# A nanobody against a helix-turn-helix domain protein

The target is a helix-turn-helix conjugative transposon-like domain-containing protein.

Target sequence: MRNPKMIPYETIVQATAGEREAIERIMQHYRGYIRRAALVNGTVNQDAEDFITETLLAALFKYRFAEK

Starting nanobody, numbered sequentially along the chain: QVQLVESGGGLVQAGGSLRLSCAASGRPISDYNMGWFRQAPGKEREIVGAIKALTGRTYYADSVRGRVTISRDYAQNTVYLQMNSLKPEDTAVYYCAAVDWRIGGGVREPEDYDYWGQGTQVTVSS

A model of the two together, with the target as the first chain:
């Protein structure tokens, strides 16, 4: 059974404004993707995880800024 | 641009504790990876620890591992360095530093950071 996986638009707006709880919800939503992308030699590399998290969220926030 | 002001330094006996503050203004600390550095007389500035803006993950230099903790207070726009079990070799000027997390890169070298405070002196006596 598929779960609804869409992040509410309001959460993205709140995260763009710097709200920590909203940022954490977005990071949790993408956690599986981020951790899979951060595998180095079969283990999650912390530097890679941080880089991918930063890159993903920067792209997400940049894409959403113009929709205010 | 962000302005950083360190405080909380002073004279403390070996084994003691001290909490340094880095008050930020101009921009919220949520925009920045933050680092704490120190420089003893005649030595190069060295990393003490750092905290990543988004993940909150911390890094600490081996020389202070287990004795320091970085934390943040978003409401006061301030970053803290809690130092415990202080040793005379911890005597130095302590600096906080910031770099926009969107730039990317490391957090362990002085060259990774764009903004610096003016420093606060910590002196640990025997």
């Amino acid at each position: 059974m598929r779960n609804p996986k869409m992040i509410p638009y309001e959460t993205i707006v709140q995260a763009t404004a710097g709200e920590r709880e909203a940022i954490e919800r977005i990071m949790q939503h993408y956690r599986g993707y981020i951790r899979r992308a951060a595998l180095v030699n079969g283990t999650v590399n912390q530097d890679a995880e941080d880089f991918i998290t930063e890159t993903l969220l920067a792209a997400l926030f940049k894409y959403r800024f113009a929709e205010k | 641009q962000v302005q950083l002001v360190e405080s909380g330094g002073g004279l403390v006996q070996a084994g003691g504790s001290l909490r340094l503050s880095c008050a930020a203004s101009g921009r919220p600390i949520s925009d920045y990876n933050m680092g704490w550095f120190r420089q003893a007389p005649g030595k190069e500035r060295e990393i003490v620890g750092a905290i990543k803006a988004l993940t909150g993950r911390t890094y600490y230099a081996d020389s202070v591992r287990g004795r320091v903790t970085i934390s943040r207070d978003y409401a006061q726009n301030t970053v803290y360095l809690q130092m415990n079990s202080l040793k005379p070799e911890d005597t130095a000027v302590y600096y906080c530093a910031a770099v926009d997390w969107r730039i990317g890169g490391g957090v362990r070298e002085p060259e990774d950071y764009d903004y610096w405070g003016q420093g606060t002196q910590v002196t640990v006596s025997s």

All structures and binding effects here are computed rather than measured, and they could be mistaken.

## CDR2 and the target's helices

The first trial, N33L+A53G+R57K, is expected to hurt badly compared with the starting design, our initial parent sequence. In the parent, binder Asn33 grazes target Glu54, the backbone of Ala53 hydrogen-bonds to target Arg20, and Arg57 lies against target Gln46 while forming salt bridges with Glu49 and Asp50. Lysine keeps the charge but lacks arginine's broad guanidinium group. The variant has no reliable pose, and blame cannot be assigned to one change.

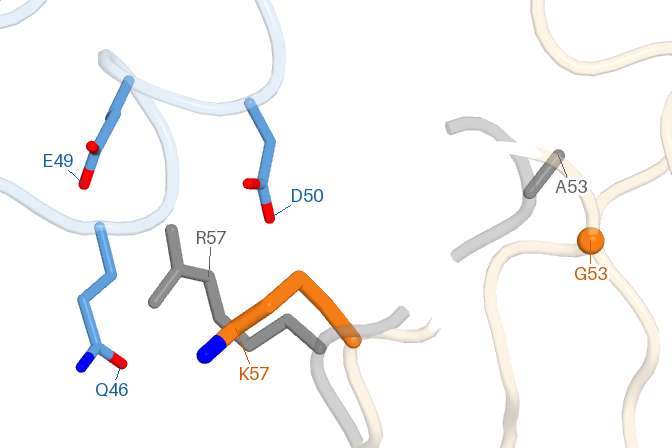
R57K and A53G overlaid on the parent's pose near target Gln46, Glu49 and Asp50, with old side chains gray, new ones orange and target residues blue. Throughout, dashed lines are the polar contacts of just the one model drawn; the text follows the consensus of the predictions, so the two can differ.

With A53V+G105V+V107T, predicted affinity decreases. The binder's CDR3 residues Gly105 and Val107 have no steady target contacts to lose, and Ala53 binds through its backbone. Branched valines might restrict the loops, but the variant's placement is too uncertain to tell.

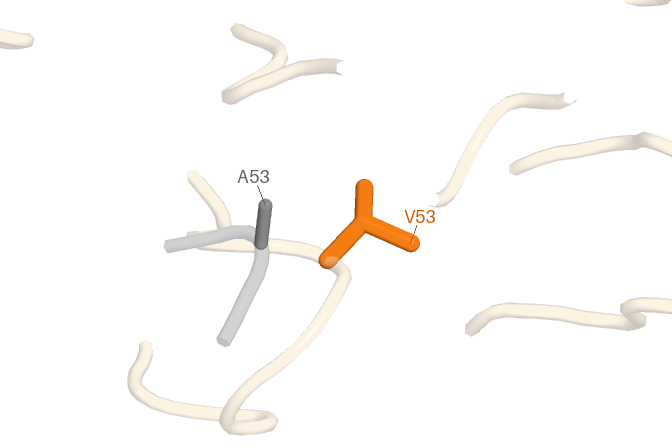
A53V overlaid on the parent's pose, with no target residue close enough to draw.

A53L+R57I is predicted to be strongly deleterious, and again no convincing complex emerges. Isoleucine at binder position 57 cannot form the salt bridges to target Glu49 and Asp50. That is a plausible cause, although this trial cannot separate it from the new leucine.

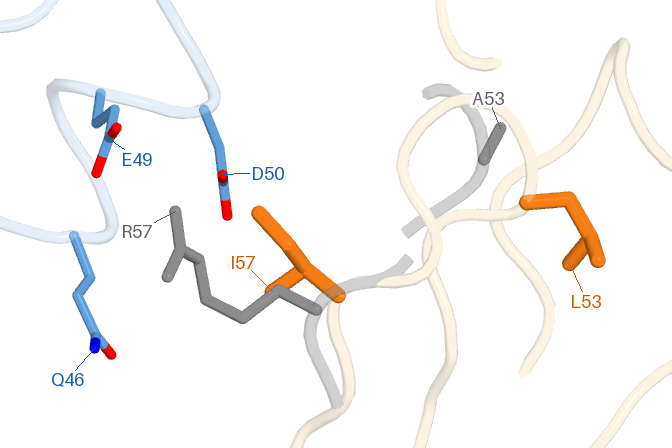
R57I and A53L overlaid on the parent's pose near target Gln46, Glu49 and Asp50.

Next comes A53L+T55I, and predicted affinity increases. Binder Leu53 keeps the backbone hydrogen bond to target Arg20. Binder Thr55 had hydrogen-bonded to target Asp50 and touched Thr53; isoleucine gives up the bond but rests against both residues, plus Met27 and Glu54. The pose shifts, moving binder Leu54 off target Thr53 and Glu54 and onto Ile23. Broader nonpolar contact may outweigh the lost bond, though neither change is tested alone. This variant becomes the parent sequence.

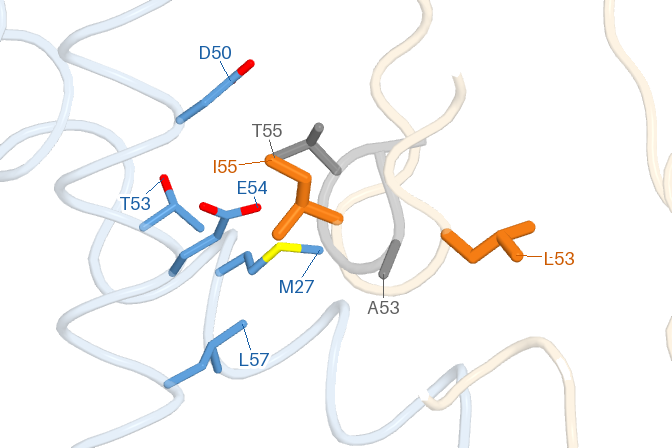
T55I and A53L with target Met27, Asp50, Thr53, Glu54 and Leu57.

R57Q alone leaves predicted affinity much lower, with no dependable pose. Glutamine can donate hydrogen bonds, but it is shorter than the binder's arginine and uncharged. Polarity alone seems insufficient opposite the target's Glu49 and Asp50.

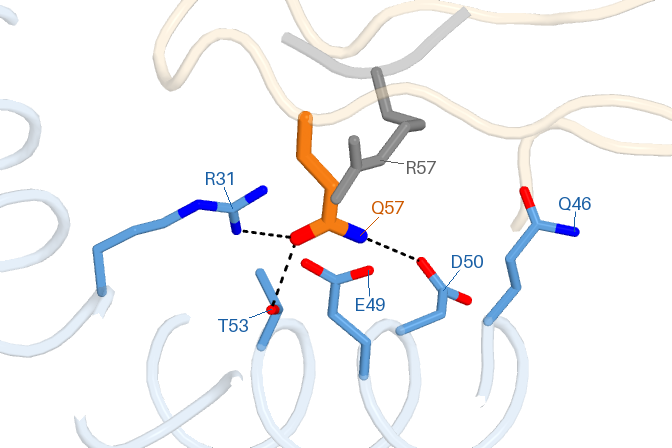
R57Q with target Arg31, Gln46, Glu49, Asp50 and Thr53.

## CDR3 and the neighbouring CDR2 contacts

I103P is expected to help greatly. Binder Ile103 has no lasting contact with the target, whereas proline nestles against target Phe51, Glu54 and Thr55. Next door, binder Gly104 gains a backbone hydrogen bond to target Glu54. Proline restricts the backbone, so it may hold CDR3 in a shape that fits this helix. The gain comes despite binder Arg72 moving near the like-charged target Arg20, and Pro103 joins the parent sequence.

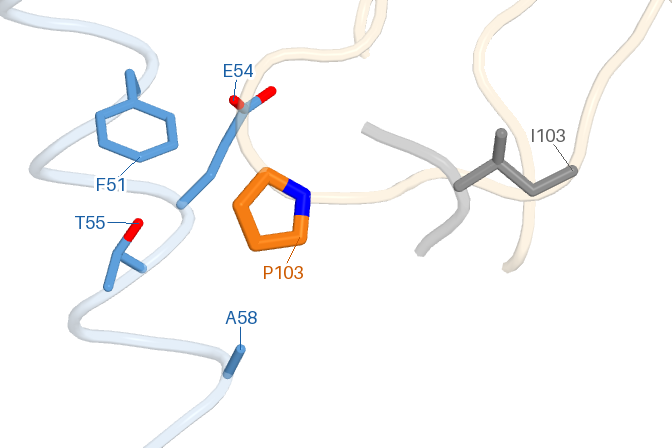
I103P, with the old binder overlaid on the new pose, beside target Phe51, Glu54, Thr55 and Ala58.

Predicted affinity is lower for L53A+G105L. Back as alanine, binder residue 53 only brushes target Arg20 instead of hydrogen-bonding to it, and Leu105 loses the glycine's faint contact with target Glu54. Binder Pro103 adds contact with target Ala58, but the parent stays ahead. Since the starting Ala53 could make the Arg20 bond, its loss may reflect loop positioning.

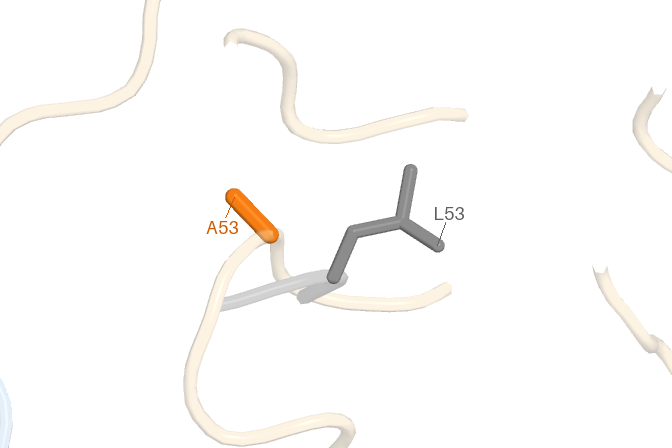
L53A, with no target residue close enough to draw.

The single change I55K is predicted to be highly deleterious. Binder Ile55 sits against target Met27, Asp50 and Glu54, so lysine might seem a good partner for the two acids. Yet no trustworthy pose results. This spot probably suits a compact nonpolar group better than a charge that is costly to bury.

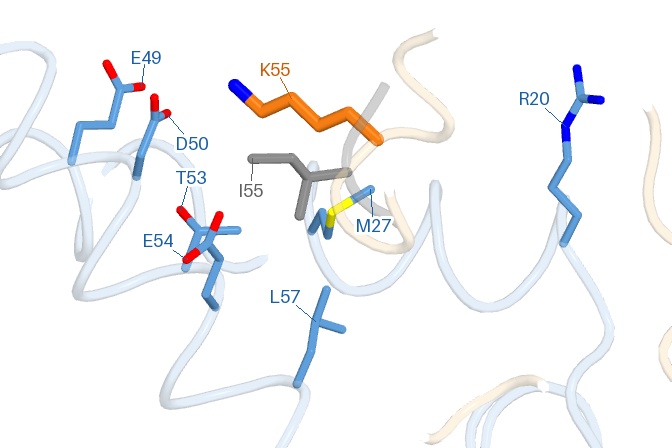
I55K amid target residues including Met27, Asp50, Thr53 and Glu54.

For L53E+R57Y, predicted affinity drops sharply and the binder cannot be placed with confidence. Glutamate could in principle pair with target Arg20, but the parent's bond there uses the backbone. Tyrosine, meanwhile, removes the charge facing target Glu49 and Asp50.

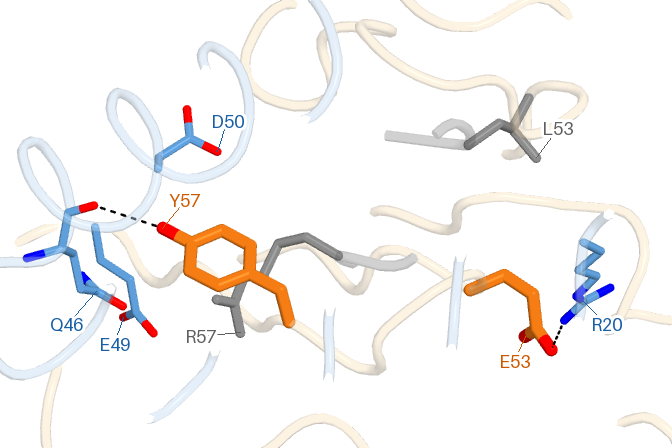
R57Y and L53E with target Arg20, Gln46, Glu49 and Asp50.

P103I+G105A+R108K is expected to hurt. None of the three new binder residues holds a steady contact. Gone are the proline's fit against target Phe51, Glu54 and Thr55, Gly105's light touch on Glu54, and Arg108's salt bridge to Asp47. Binder Gly104 also loses its hydrogen bond, consistent with proline organizing the loop, though the other changes may contribute.

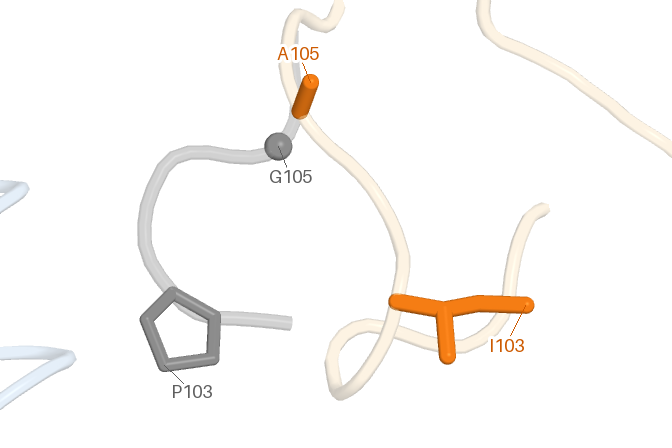
P103I and G105A, with the old binder overlaid on the new pose and no target residue close enough to draw.

## Around the target's Asp50

K52N+R102Y gives a much lower predicted affinity and no credible pose. Binder Lys52 forms salt bridges with target Asp50 and Glu54, which neutral asparagine cannot do, while Arg102 only skims Glu54. Both changes take positive charge away from an acidic surface, and Lys52 has more contacts at stake.

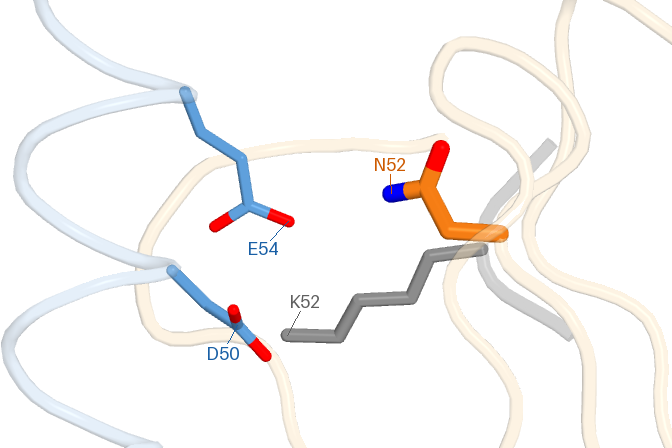
K52N overlaid on the parent's pose near target Asp50 and Glu54.

R57Y, now on its own, is predicted to be severely deleterious. The binder's tyrosine still leans on target Asp50, but both salt bridges and the Gln46 contact disappear. An aromatic ring appears to be a poor substitute for charge here, which could also account for the earlier L53E+R57Y result.

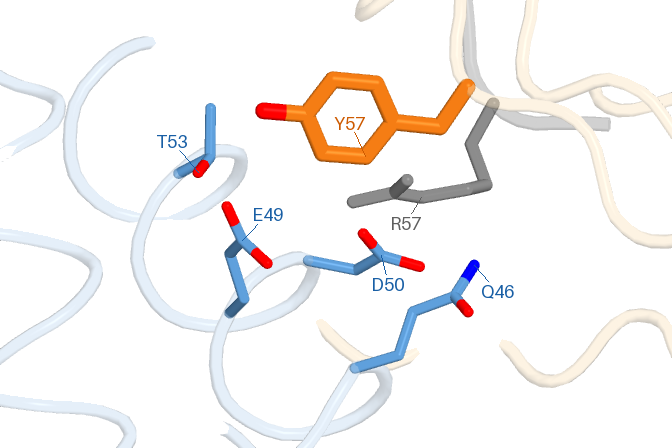
R57Y with target Gln46, Glu49, Asp50 and Thr53.

Predicted affinity falls steeply with L54Y+R57F+G104N, and the complex is too uncertain to inspect. In the parent, binder Leu54 touches target Leu57 and Phe61 and hydrogen-bonds to Arg20 through its backbone. The trial enlarges that leucine, removes Arg57's charge and adds a side chain where Gly104 bonds to target Glu54. Any of these could matter.

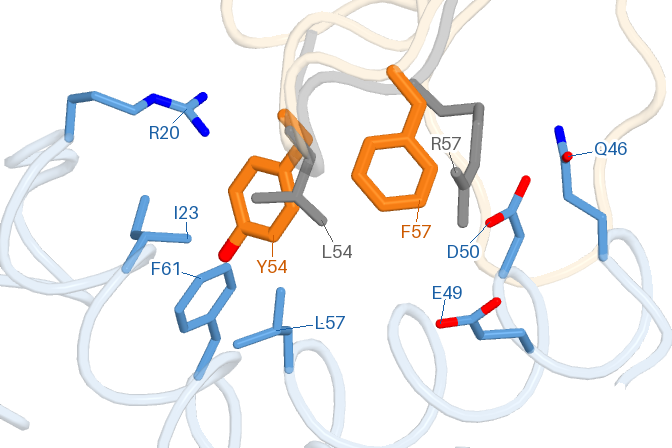
R57F and L54Y overlaid on the parent's pose near target residues including Glu49, Asp50, Leu57 and Phe61.

K52D+L54I+G104A is also expected to hurt a great deal. Aspartate puts a negative charge where binder Lys52 paired with target Asp50 and Glu54, making repulsion a likely explanation. Without a reliable pose, the effects of reshaping Leu54 and adding a methyl group to Gly104 remain unknown.

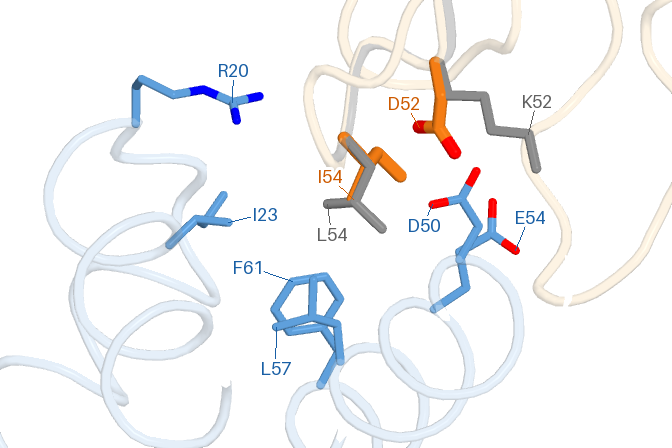
L54I and K52D overlaid on the parent's pose near target residues including Asp50, Glu54, Leu57 and Phe61.

With R57L, predicted affinity is far lower. The leucine touches target Glu49, Asp50 and Thr53 but offers no salt bridges, and the pose shifts. Binder Ser30 and Asp31 now engage target Arg20, while binder Leu54 leaves Arg20, Leu57 and Phe61 for Glu24. The new contacts evidently do not compensate, suggesting that the arginine helps anchor the whole binder.

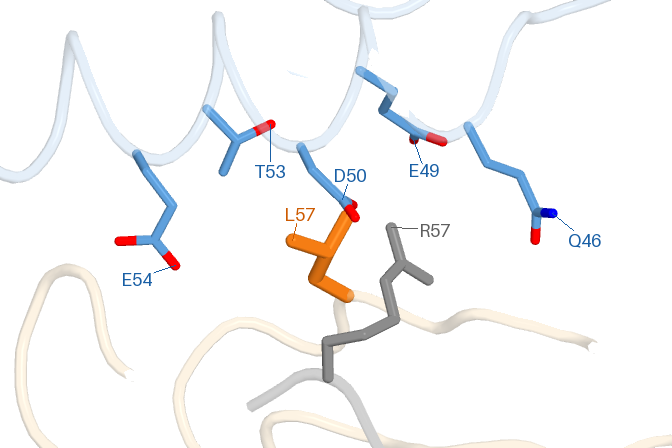
R57L with target Gln46, Glu49, Asp50, Thr53 and Glu54.

L53A+I55N brings a large decrease in predicted affinity, with no well-defined complex. Asparagine places a polar amide where binder Ile55 meets target Met27, Asp50 and Glu54. As with lysine, lost nonpolar contact may be responsible, though the alanine could also disturb the backbone bond to target Arg20.

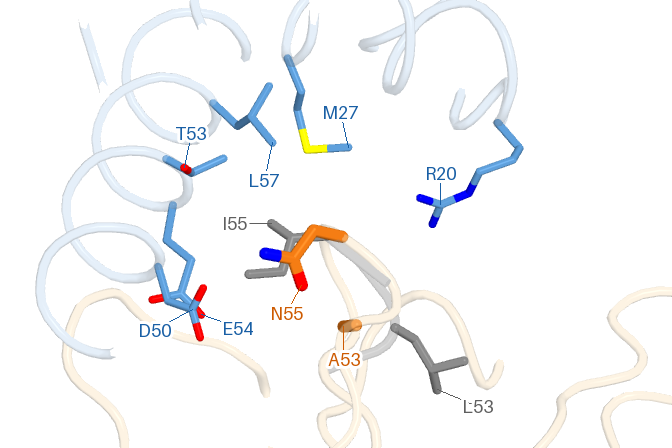
I55N and L53A overlaid on the parent's pose near target residues including Arg20, Met27, Asp50 and Glu54.

## CDR2 beside the target's Arg20 and Phe61

L54F is expected to hurt substantially. The binder's phenylalanine keeps the backbone bond to target Arg20 and the contact with Leu57, but trades Phe61 for Ile23. Binder Trp101 loses target Phe61 too. The larger ring may fit this hydrophobic patch poorly, even though binder Arg72 is no longer close to target Arg20.

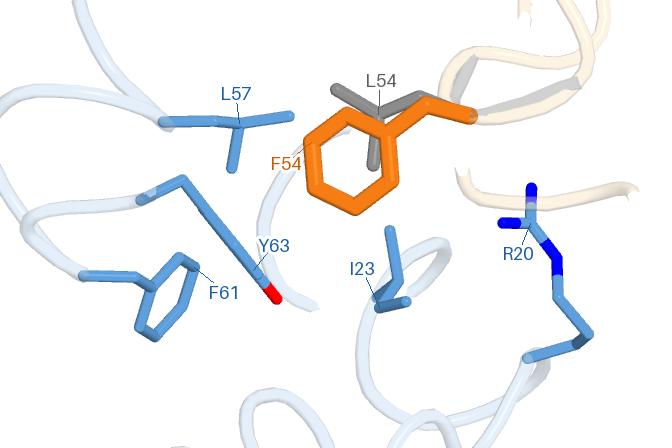
L54F with target Arg20, Ile23, Leu57, Phe61 and Tyr63.

L53Y+L54D is predicted to be strongly deleterious and yields no reliable pose. Aspartate brings a charge to the spot where binder Leu54 meets target Leu57 and Phe61, probably an unfavorable setting. The bulky tyrosine might also upset the backbone bonds to target Arg20.

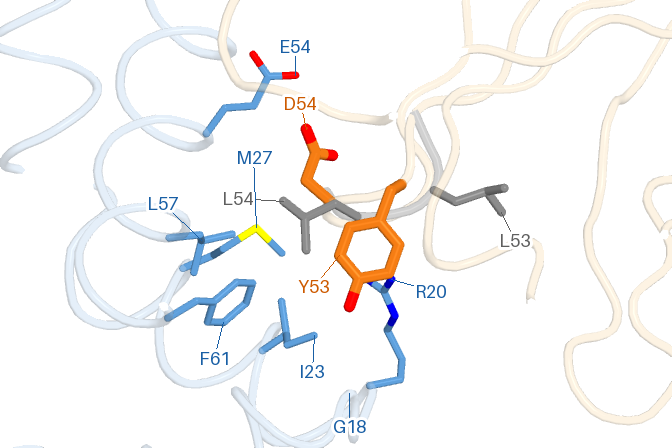
L54D and L53Y with target residues including Arg20, Ile23, Leu57 and Phe61.

With L54I+T58I+Y59L, predicted affinity increases. Binder Ile54 keeps the contact with target Phe61 but gives up Leu57 and the Arg20 bond. Binder residue 58 still has no steady contact, and Leu59 lightly touches target Gln46, which the tyrosine did not. Elsewhere, binder Trp101 gains target Leu57, Pro103 gains Ala58, and Arg72 is no longer near Arg20. Closer CDR3 packing may explain the gain, but no single change can be credited. All three are kept.

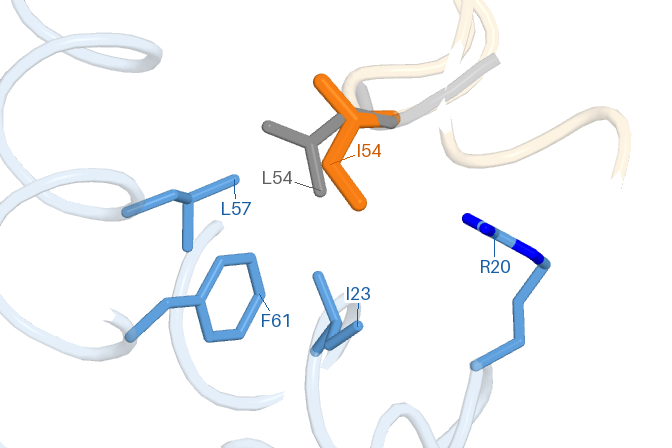
L54I with target Arg20, Ile23, Leu57 and Phe61.

## The assembled interface

That last variant is the best overall. It carries A53L+L54I+T55I+T58I+Y59L+I103P, has a confidently modelled interface, and its predicted affinity is much higher than the starting design's.

Final sequence: QVQLVESGGGLVQAGGSLRLSCAASGRPISDYNMGWFRQAPGKEREIVGAIKLIIGRILYADSVRGRVTISRDYAQNTVYLQMNSLKPEDTAVYYCAAVDWRPGGGVREPEDYDYWGQGTQVTVSS

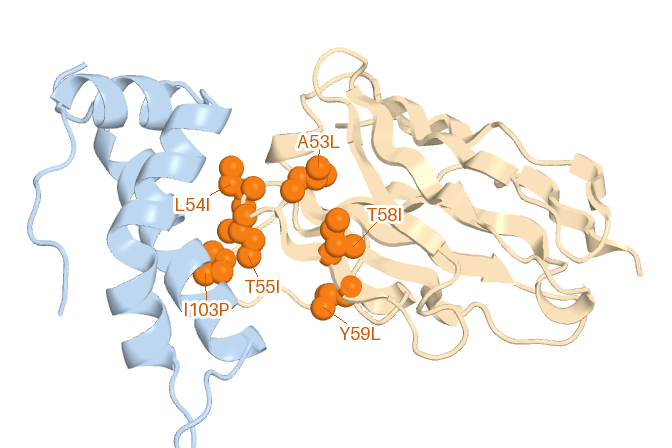
The whole final complex, with the target pale blue, the binder pale orange and side chains that differ from the start as orange spheres.

## What this target wants from a binder

The predictions favor positive charges along the target's acidic stretch. Binder Arg57 pairs with target Glu49 and Asp50, Lys52 with Asp50, and Arg108 with Asp47. The case is strongest for Arg57, where glutamine, tyrosine and leucine each sharply lower predicted affinity on their own. Lys52 and Arg108 were changed only alongside other residues.

Beside those charges, the predictions favor medium-sized aliphatic side chains: binder Ile55 against target Met27 and Thr53, and leucine or isoleucine at binder position 54 against Phe61. Binder Leu53 holds target Arg20 through its backbone. In CDR3, Pro103 gives the clearest single predicted gain, fitting against target Phe51, Glu54, Thr55 and Ala58. Nearby, binder Gly104 hydrogen-bonds to target Glu54, and Trp101 covers Glu54, Leu57, Ala58 and Phe61.

On the binder, the predictions argue against replacing Arg57, removing the positive charge at 52, putting lysine or asparagine at 55, placing an aromatic ring or an acid at 54, and giving up Pro103.